# Antibody substitutions against Enhancer of rudimentary homolog

The target, Enhancer of rudimentary homolog from the mojavensis species complex: MPHIIVLLQSTHHWASRTYLEYESIDDCMDALCRIFEGFMRLKNLYVDNKNYLLELFNFLDTLEDISCVVMQGDSNMYTPHNKLWIKEQLFLRLDRLDCDGMGY

The starting antibody Fv, with heavy (H:) and light (L:) chains each numbered sequentially: VH: QVQLQQSGPGLVKPSQTLSLTCGISGDSITSDDITWNWLRQSPSRGLEWLGRTYYDGGWYNDYAVSMKSRITINPDTSRNQFSLQLNSVTPEDTAVYYCARISLGSNAGVIWAFDVWGRGTLVTVSS VL: QSVLTQPPSASGTPGQRVTISCSGSSSNSGGRAINWYQQVPGKPPKLLIYYSSSRPSGVSDRFSGSKSGTSASLAISGLQSEDEADYYCEAFDGSQSSSVFGGGTKLTVL

Computed backbone of the complex, before any changes:
């Protein structure tokens, strides 16, 4: 069973709804960064390192909806989390990567 | 310029409910990427986060584990304020209570910290 | 359990450089970004350093922050009598969506 499932709707159309499964919160946050970077490349836009996190948050705000559910310990039950929680986890993930000299 | 104005009684009897209000000027309680927090400070416990409320397509609350059974934080959008209610108080709840804002993002960059504080309200729990 | 540990006191003479440490546990910490607050007696805390090393507008460049792993440090250069205050570190615990404060450090300027 996946540890986290992201629920995403990119446009107003219901057909743009999808879900993404990950084995850890860290994998999920890394994947969201890659999706953002892919979006920026498709638009031929450069992301300044100083503004990376702000630009990432602005990207998430362009989505019609984003939320997730996270597995509770060893149970089959999931706890829902909203966009603000996702932004908080992205902030914490990127801070750890800067500290460890990995990632961006 | 964002400012927080606290109000509420400074004396509460044991077993009663502590009730405080924090008014917001220069910002909206429904602003994106903002959380509205209550904290307290006492000589014995130092600075202690109590809980928060925020809007993200709906209203959400998070409470400190130690407080979950007694605490309620409510937004009031019509008055642009948020409240703290702490039930069944004891003298150990005597402290200076603060409201404070956390901003995750701003025009000045990402600030994930208590960047605006109320002046504090001393609440004494005594017979 | 997220715990931030600070020395209870620190001191220096005017013009000196003083550092205040803040250490946490990596086992249950939700993150390593550390914020620092200055509290002058009778006033609310004031944000001094955020995101471990960034200064908000209006804060003197005599204040600087750094971190390594689960440890953070606040440095005050050119110590002044007005720097006599309590200093708190703080971090967000992502596992409990809560903020955790250190016990505070009372800085005395001799």
């Amino acid at each position: 069973m996946p540890h986290i499932i992201v629920l995403l709707q990119s446009t107003h159309h219901w057909a743009s709804r999808t879900y993404l499964e990950y084995e850890s919160i860290d994998d999920c946050m890394d994947a969201l960064c890659r999706i953002f970077e892919g979006f920026m490349r498709l638009k031929n836009l450069y992301v300044d390192n100083k503004n990376y996190l702000l630009e990432l948050f602005n990207f998430l705000d362009t989505l019609e909806d984003i939320s997730c559910v996270v597995m509770q310990g060893d149970s089959n039950m999931y706890t829902p989390h909203n966009k603000l929680w996702i932004k908080e986890q992205l902030f914490l993930r990127l801070d750890r990567l800067d500290c460890d000299g990995m990632g961006y | 310029q964002v400012q927080l104005q606290q109000s509420g009684p400074g004396l509460v009897k044991p077993s009663q409910t502590l009730s405080l209000t924090c008014g917001i000027s220069g910002d909206s309680i429904t602003s994106d990427d903002i959380t509205w927090n209550w904290l307290r400070q006492s000589p014995s416990r130092g600075l202690e986060w109590l809980g928060r409320t925020y809007y993200d397509g709906g209203w959400y609350n998070d409470y400190a584990v130690s407080m979950k059974s007694r605490i309620t934080i409510n937004p009031d959008t019509s008055r642009n304020q948020f409240s703290l209610q702490l039930n069944s108080v004891t003298p150990e709840d005597t402290a200076v209570y603060y409201c404070a804002r956390i901003s995750l993002g701003s025009n000045a960059g990402v600030i994930w910290a208590f960047d605006v504080w109320g002046r504090g309200t001393l609440v004494t729990v005594s017979s | 359990q997220s715990v931030l540990t600070q020395p209870p006191s620190a001191s220096g003479t005017p013009g000196q450089r003083v550092t205040i440490s803040c250490s946490g546990s990596s086992s249950n910490s939700g993150g390593r970004a550390i914020n620092w607050y200055q509290q002058v007696p009778g006033k609310p805390p004031k944000l001094l350093i955020y995101y471990s090393s960034s200064r908000p507008s209006g804060v003197s460049d005599r204040f600087s922050g750094s971190k390594s792993g689960t440890s953070a440090s606040l440095a005050i250069s050119g110590l002044q009598s007005e720097d006599e205050a309590d200093y708190y570190c703080e971090a967000f615990d992502g596992s409990q969506s809560s903020s955790v404060f250190g016990g505070g450090t009372k800085l005395t300027v001799l």

Every structure and effect described here is predicted, and none comes from measurement.

## L:glycine 94 to serine

What is this substitution predicted to do to binding? It impairs it. In CDR-L3, the backbone of L:Gly94 hydrogen-bonds to the target's Gln89 (target residues carry no prefix). Serine rests against Leu92 but loses that bond, perhaps because a side chain shifts the loop. The starting design remains the current lead.

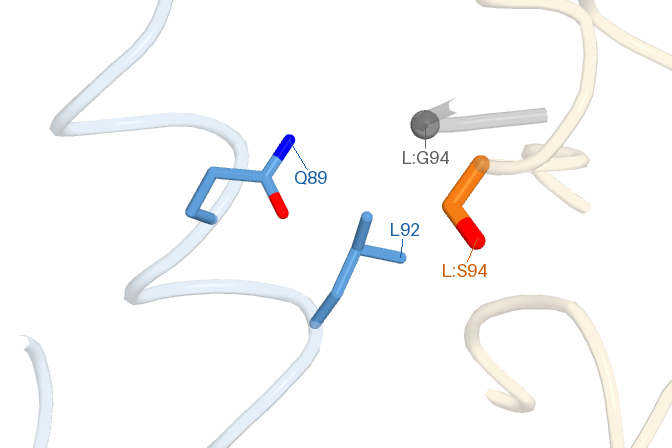
L:glycine 94 to serine near Gln89 and Leu92, with the old side chain gray, the new one orange and target residues blue. Dashes in these pictures mark polar contacts in a single prediction; the text follows the consensus of the predictions, so the two can differ.

## H:threonine 35 to valine

Is this mutant predicted to be a poorer binder than the current lead? Yes, a poorer one. H:Thr35 in CDR-H1 only grazes Leu84. Valine packs against it, and H:Val110 reaches Phe57. These added contacts do not explain the setback, and threonine stays.

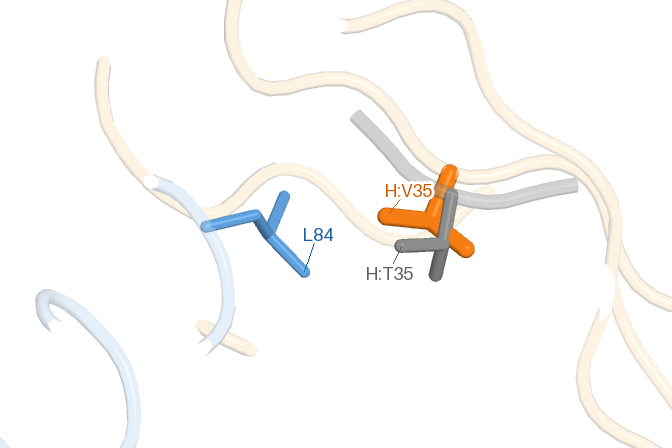
H:threonine 35 to valine, beside Leu84.

## H:aspartate 33 to glutamate and H:arginine 52 to proline

Would ordering this mutant be expected to give a better binder? No, a far worse one. In the current lead, H:Asp33 in CDR-H1 forms a salt bridge with Lys87, and H:Arg52 in CDR-H2 forms another with Glu88. The mutant cannot be placed reliably on the target. Glutamate keeps its charge but reaches farther, while proline removes a charge and constrains the backbone; either could contribute.

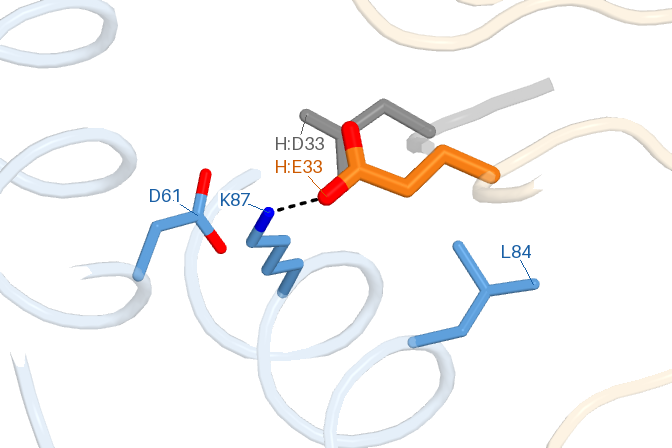
H:aspartate 33 to glutamate, with Asp61, Leu84 and Lys87.

## H:arginine 52 to glycine

Does this substitution weaken the modelled interaction? Yes, severely. Glycine cannot pair with Glu88, and again no dependable binding pose emerges. Removing H:Arg52 is thus damaging on its own, which suggests that its salt bridge anchors the complex.

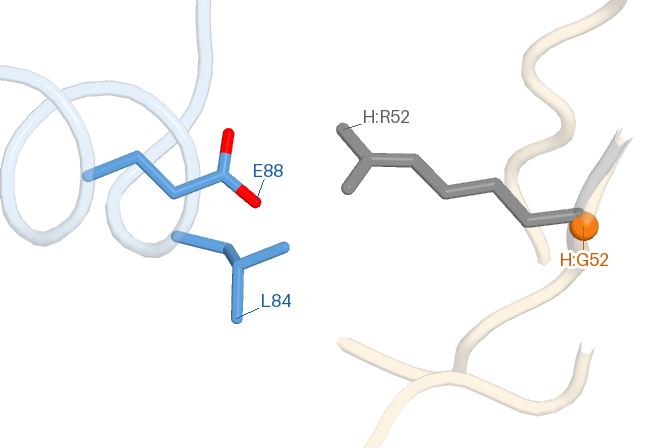
H:arginine 52 to glycine, laid onto the earlier design's pose, with Leu84 and Glu88.

## H:tyrosine 60 to glutamate and L:phenylalanine 92 to asparagine

Does this pair weaken predicted binding? It does. H:Tyr60 in CDR-H2 lies against Asn82, and L:Phe92 in CDR-L3 covers Glu88 and Leu92. Their smaller, polar replacements only brush Asn82 and Leu92, respectively. Lost aromatic packing probably outweighs the new contacts of H:Val110 with Phe57 and L:Tyr51 with Leu53, so both rings stay.

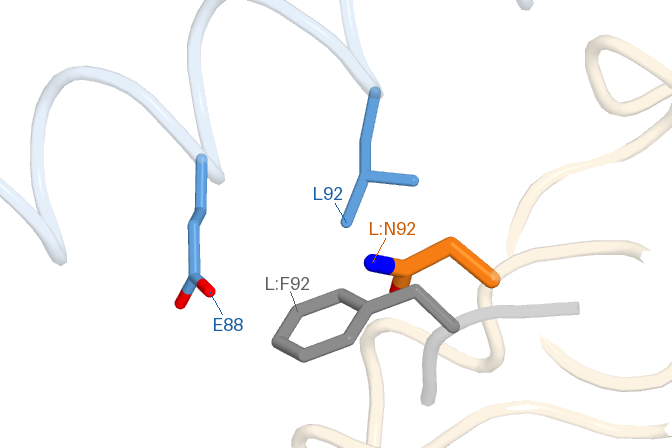
L:phenylalanine 92 to asparagine, with Glu88 and Leu92.

## H:tyrosine 60 to arginine and L:alanine 33 to valine

What do these substitutions do to predicted binding? They improve it. H:Arg60 replaces packing on Asn82 with a hydrogen bond, while H:Tyr54 loses its own bond to that residue. In CDR-L1, L:Val33 keeps alanine's contact with Phe91 and backbone bond to Asp95, and also packs against Asp95. H:Asp56 and H:Leu104 gain contacts too. Valine may fill its space better, but the credit cannot be divided. This mutant becomes the current lead.

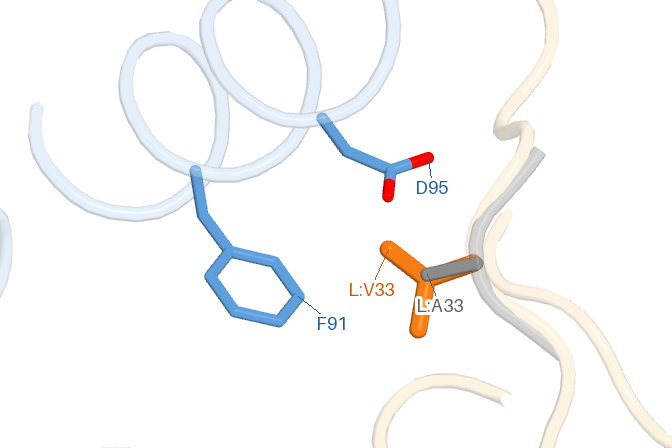
L:alanine 33 to valine, with Phe91 and Asp95.

## H:aspartate 33 to tyrosine and L:arginine 32 to threonine

Is this mutant expected to bind more poorly than the current lead? Yes, far more poorly. Its position on the target is uncertain. Tyrosine removes a like charge near Asp61 but also gives up the salt bridge to Lys87. Since L:Arg32 in CDR-L1 hardly touches Asp95 in the current lead, the lost bridge is the likelier cause, though it is not tested alone.

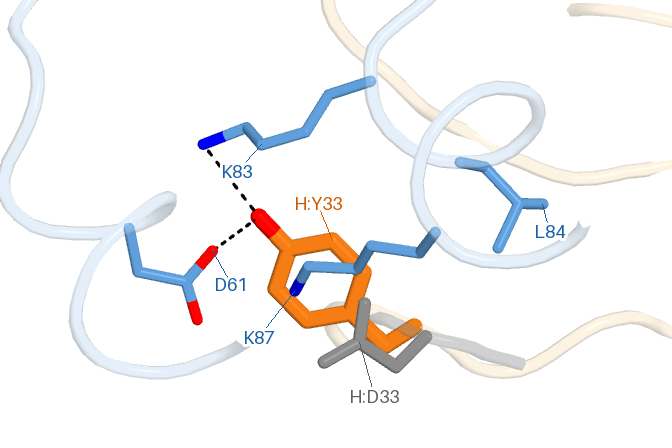
H:aspartate 33 to tyrosine, with Asp61, Lys83, Leu84 and Lys87.

## H:tryptophan 112 to phenylalanine

Would ordering this mutant give a better binder, by prediction? Yes, a better one. H:Trp112 in CDR-H3 presses against Lys87, Glu88 and Phe91. Phenylalanine keeps Glu88 and Phe91 and lets go of Lys87. The smaller ring may fit this helix face more comfortably, and it joins the current lead.

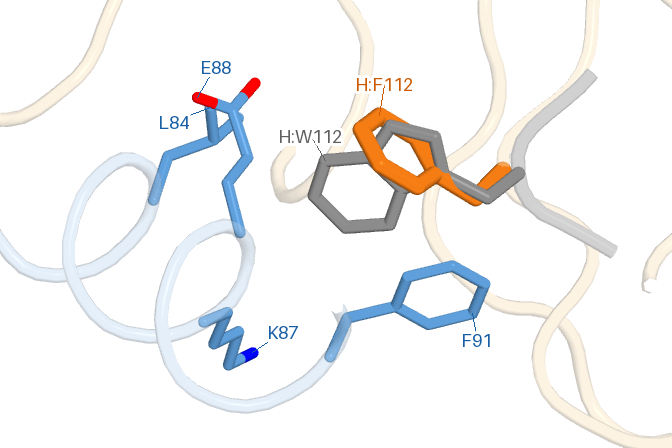
H:tryptophan 112 to phenylalanine, with Leu84, Lys87, Glu88 and Phe91.

## H:valine 110 to tryptophan

Is this substitution expected to weaken the interaction? Yes, it weakens it. H:Val110 in CDR-H3 sits in a hydrophobic patch formed by Leu53, Phe57 and Phe91. Tryptophan keeps these neighbours and adds Leu54, so contacts alone do not account for the result. Its bulk may strain the fit, and valine stays.

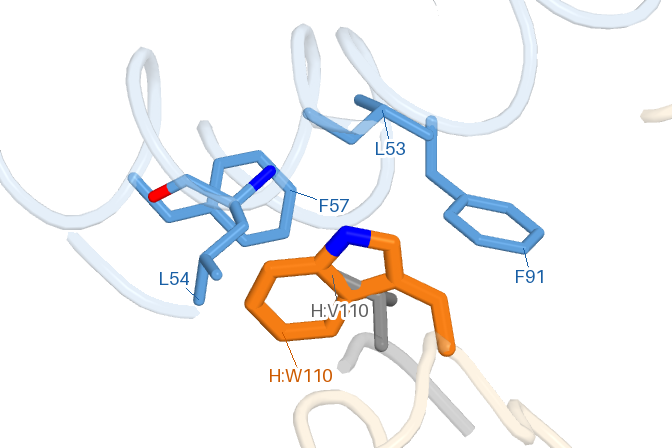
H:valine 110 to tryptophan, among Leu53, Leu54, Phe57 and Phe91.

## H:aspartate 56 to histidine and L:tyrosine 51 to valine

Does this pair weaken computed binding? Yes, greatly. H:Asp56 in CDR-H2 hydrogen-bonds to Asn82 and to the backbone of Lys83 and Leu84, where a helix begins. A carboxylate suits the exposed amide groups at such a site. Histidine merely leans on Lys83, whereas L:Val51 in CDR-L2 preserves tyrosine's contact with Phe91. The lost bonds probably matter most, although CDR-H3 also slips off Leu53 and Phe57.

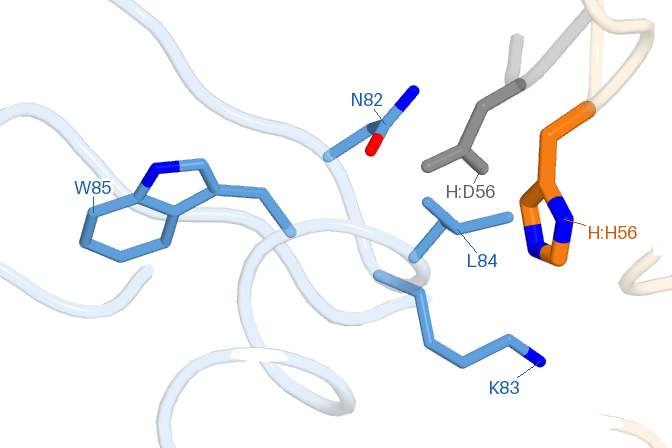
H:aspartate 56 to histidine, with Asn82, Lys83, Leu84 and Trp85.

## H:phenylalanine 112 to leucine and L:glycine 31 to aspartate

How do these substitutions affect predicted binding? They leave it about the same. Leucine holds Phe91 but loses Glu88. In CDR-L1, L:Gly31 skims Asp95 and Arg96, while aspartate makes no lasting contact, and nearby L:Val33 loses Phe91 and Asp95. Why these losses cost so little is unclear. The current lead is kept.

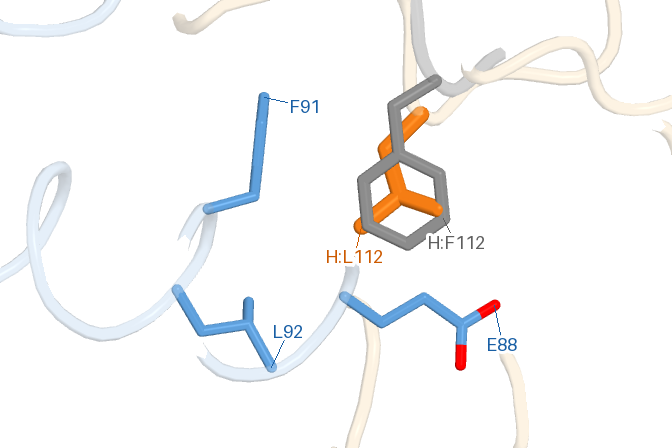
H:phenylalanine 112 to leucine, with Glu88, Phe91 and Leu92.

## H:leucine 104 to phenylalanine and L:valine 33 to serine

Is this mutant a poorer binder in the model? Yes, it is poorer. H:Leu104 in CDR-H3 packs against Phe57 and Lys87, but phenylalanine meets Leu84 and Glu88 instead. L:Ser33 keeps the backbone bond to Asp95 and adds a side-chain bond, yet gives up valine's packing on Phe91 and Asp95. The extra polar bond apparently cannot offset the disturbed packing, so neither substitution is kept.

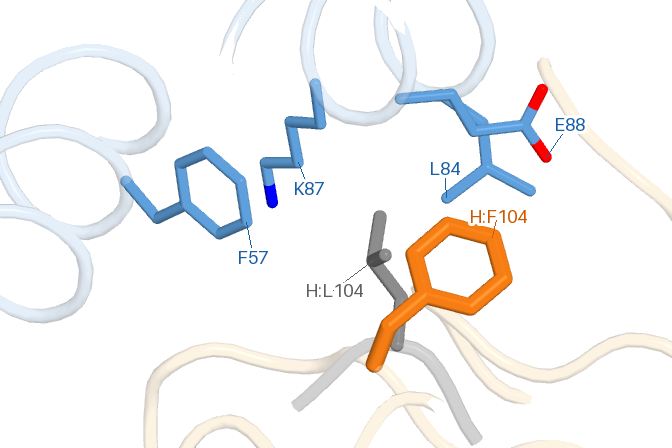
H:leucine 104 to phenylalanine, with Phe57, Leu84, Lys87 and Glu88.

## H:isoleucine 34 to proline and H:aspartate 56 to leucine

Would ordering this mutant be likely to improve on the current lead? No, it is predicted to bind far worse. H:Leu56 touches Asn82 and Lys83 but loses aspartate's hydrogen bonds. In CDR-H1, proline drops isoleucine's faint contact with Leu84, and the neighbouring H:Asp33 loses its salt bridge to Lys87, possibly through loop distortion. Either loss could explain the decline.

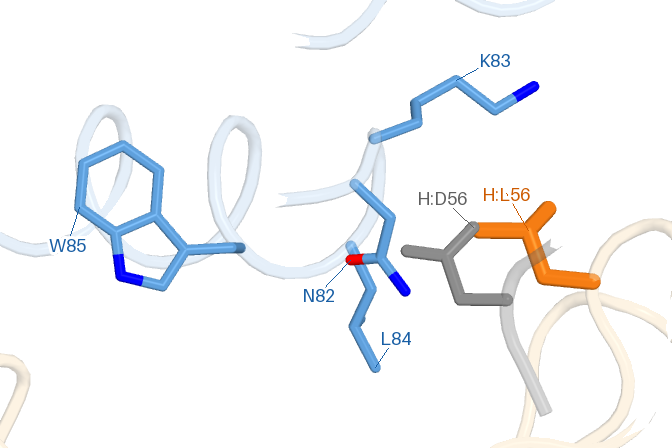
H:aspartate 56 to leucine, with Asn82, Lys83, Leu84 and Trp85.

## L:arginine 32 to lysine and L:glycine 94 to arginine

Does this pair weaken the predicted interaction? Yes, by a wide margin. L:Lys32 turns a marginal contact with Asp95 into a backbone hydrogen bond. L:Arg94 forms a salt bridge with Asp26, bonds to Gln89 and packs on Leu92, but brings positive charge close to Arg96. H:Arg60 also loses its bond to Asn82. Repulsion may contribute, though both arginine and serine forfeit glycine's backbone bond to Gln89, suggesting a shared cause.

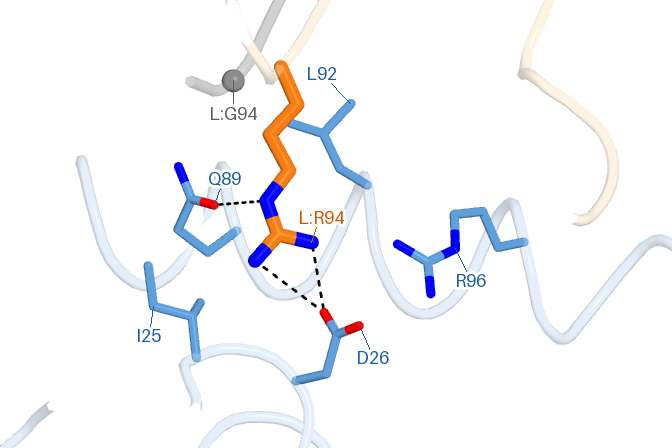
L:glycine 94 to arginine, with Asp26, Gln89, Leu92 and Arg96.

## H:arginine 60 to tyrosine and H:glycine 105 to valine

Is this pair predicted to weaken binding? No, it strengthens it. The restored H:Tyr60 packs on Asn82 in place of arginine's hydrogen bond, and H:Tyr54 bonds to Asn82 again, while H:Asp56 sheds some contacts. In CDR-H3, H:Gly105 makes no steady contact, but valine reaches Phe57. Covering more hydrophobic surface plausibly helps, although neither substitution is tested alone. Both enter the current lead.

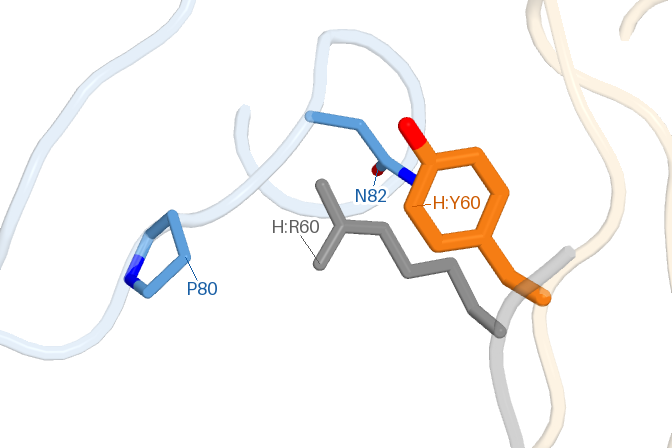
H:arginine 60 to tyrosine, with Pro80 and Asn82.

## The resulting design

That mutant is the best overall, with a confidently modelled interface and far better predicted binding than the starting design. It differs from the start at L:Val33, H:Val105 and H:Phe112.

Its sequence: VH: QVQLQQSGPGLVKPSQTLSLTCGISGDSITSDDITWNWLRQSPSRGLEWLGRTYYDGGWYNDYAVSMKSRITINPDTSRNQFSLQLNSVTPEDTAVYYCARISLVSNAGVIFAFDVWGRGTLVTVSS VL: QSVLTQPPSASGTPGQRVTISCSGSSSNSGGRVINWYQQVPGKPPKLLIYYSSSRPSGVSDRFSGSKSGTSASLAISGLQSEDEADYYCEAFDGSQSSSVFGGGTKLTVL

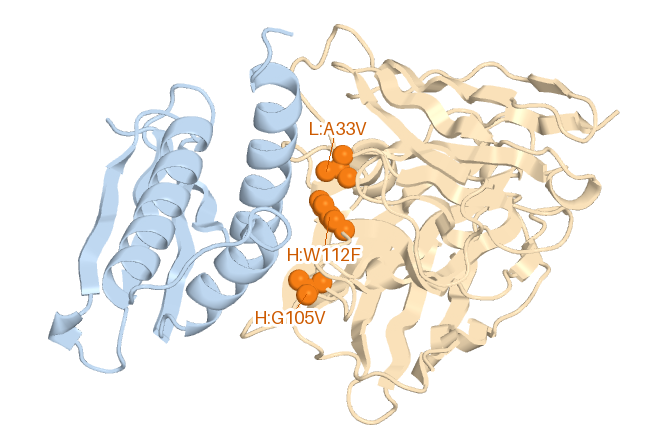
The final complex, with the target pale blue, the binder pale orange and side chains that differ from the start as orange spheres.

## What this target wants from a binder

The predictions favor keeping the polar anchors: H:Arg52 against Glu88, H:Asp33 against Lys87, and H:Asp56 on the backbone of Lys83 and Leu84. Only the arginine is tested alone, but every mutant that replaces one of these fares far worse.

Around Leu53, Leu54, Phe57 and Phe91, they favor moderately sized hydrophobic side chains: H:Leu104, H:Val105, H:Val110, H:Phe112 and L:Val33. The best design also sets aromatic rings against Asn82 (H:Tyr54 and H:Tyr60) and Leu92 (L:Phe92), pairs L:Lys67 with Asp95, and keeps L:Gly94 for its backbone bond to Gln89.

They argue against tryptophan at H:110 or H:112, valine at H:35, a side chain at L:94, and trading packed hydrophobic residues for small polar ones. Added contacts alone are a poor guide to predicted binding here.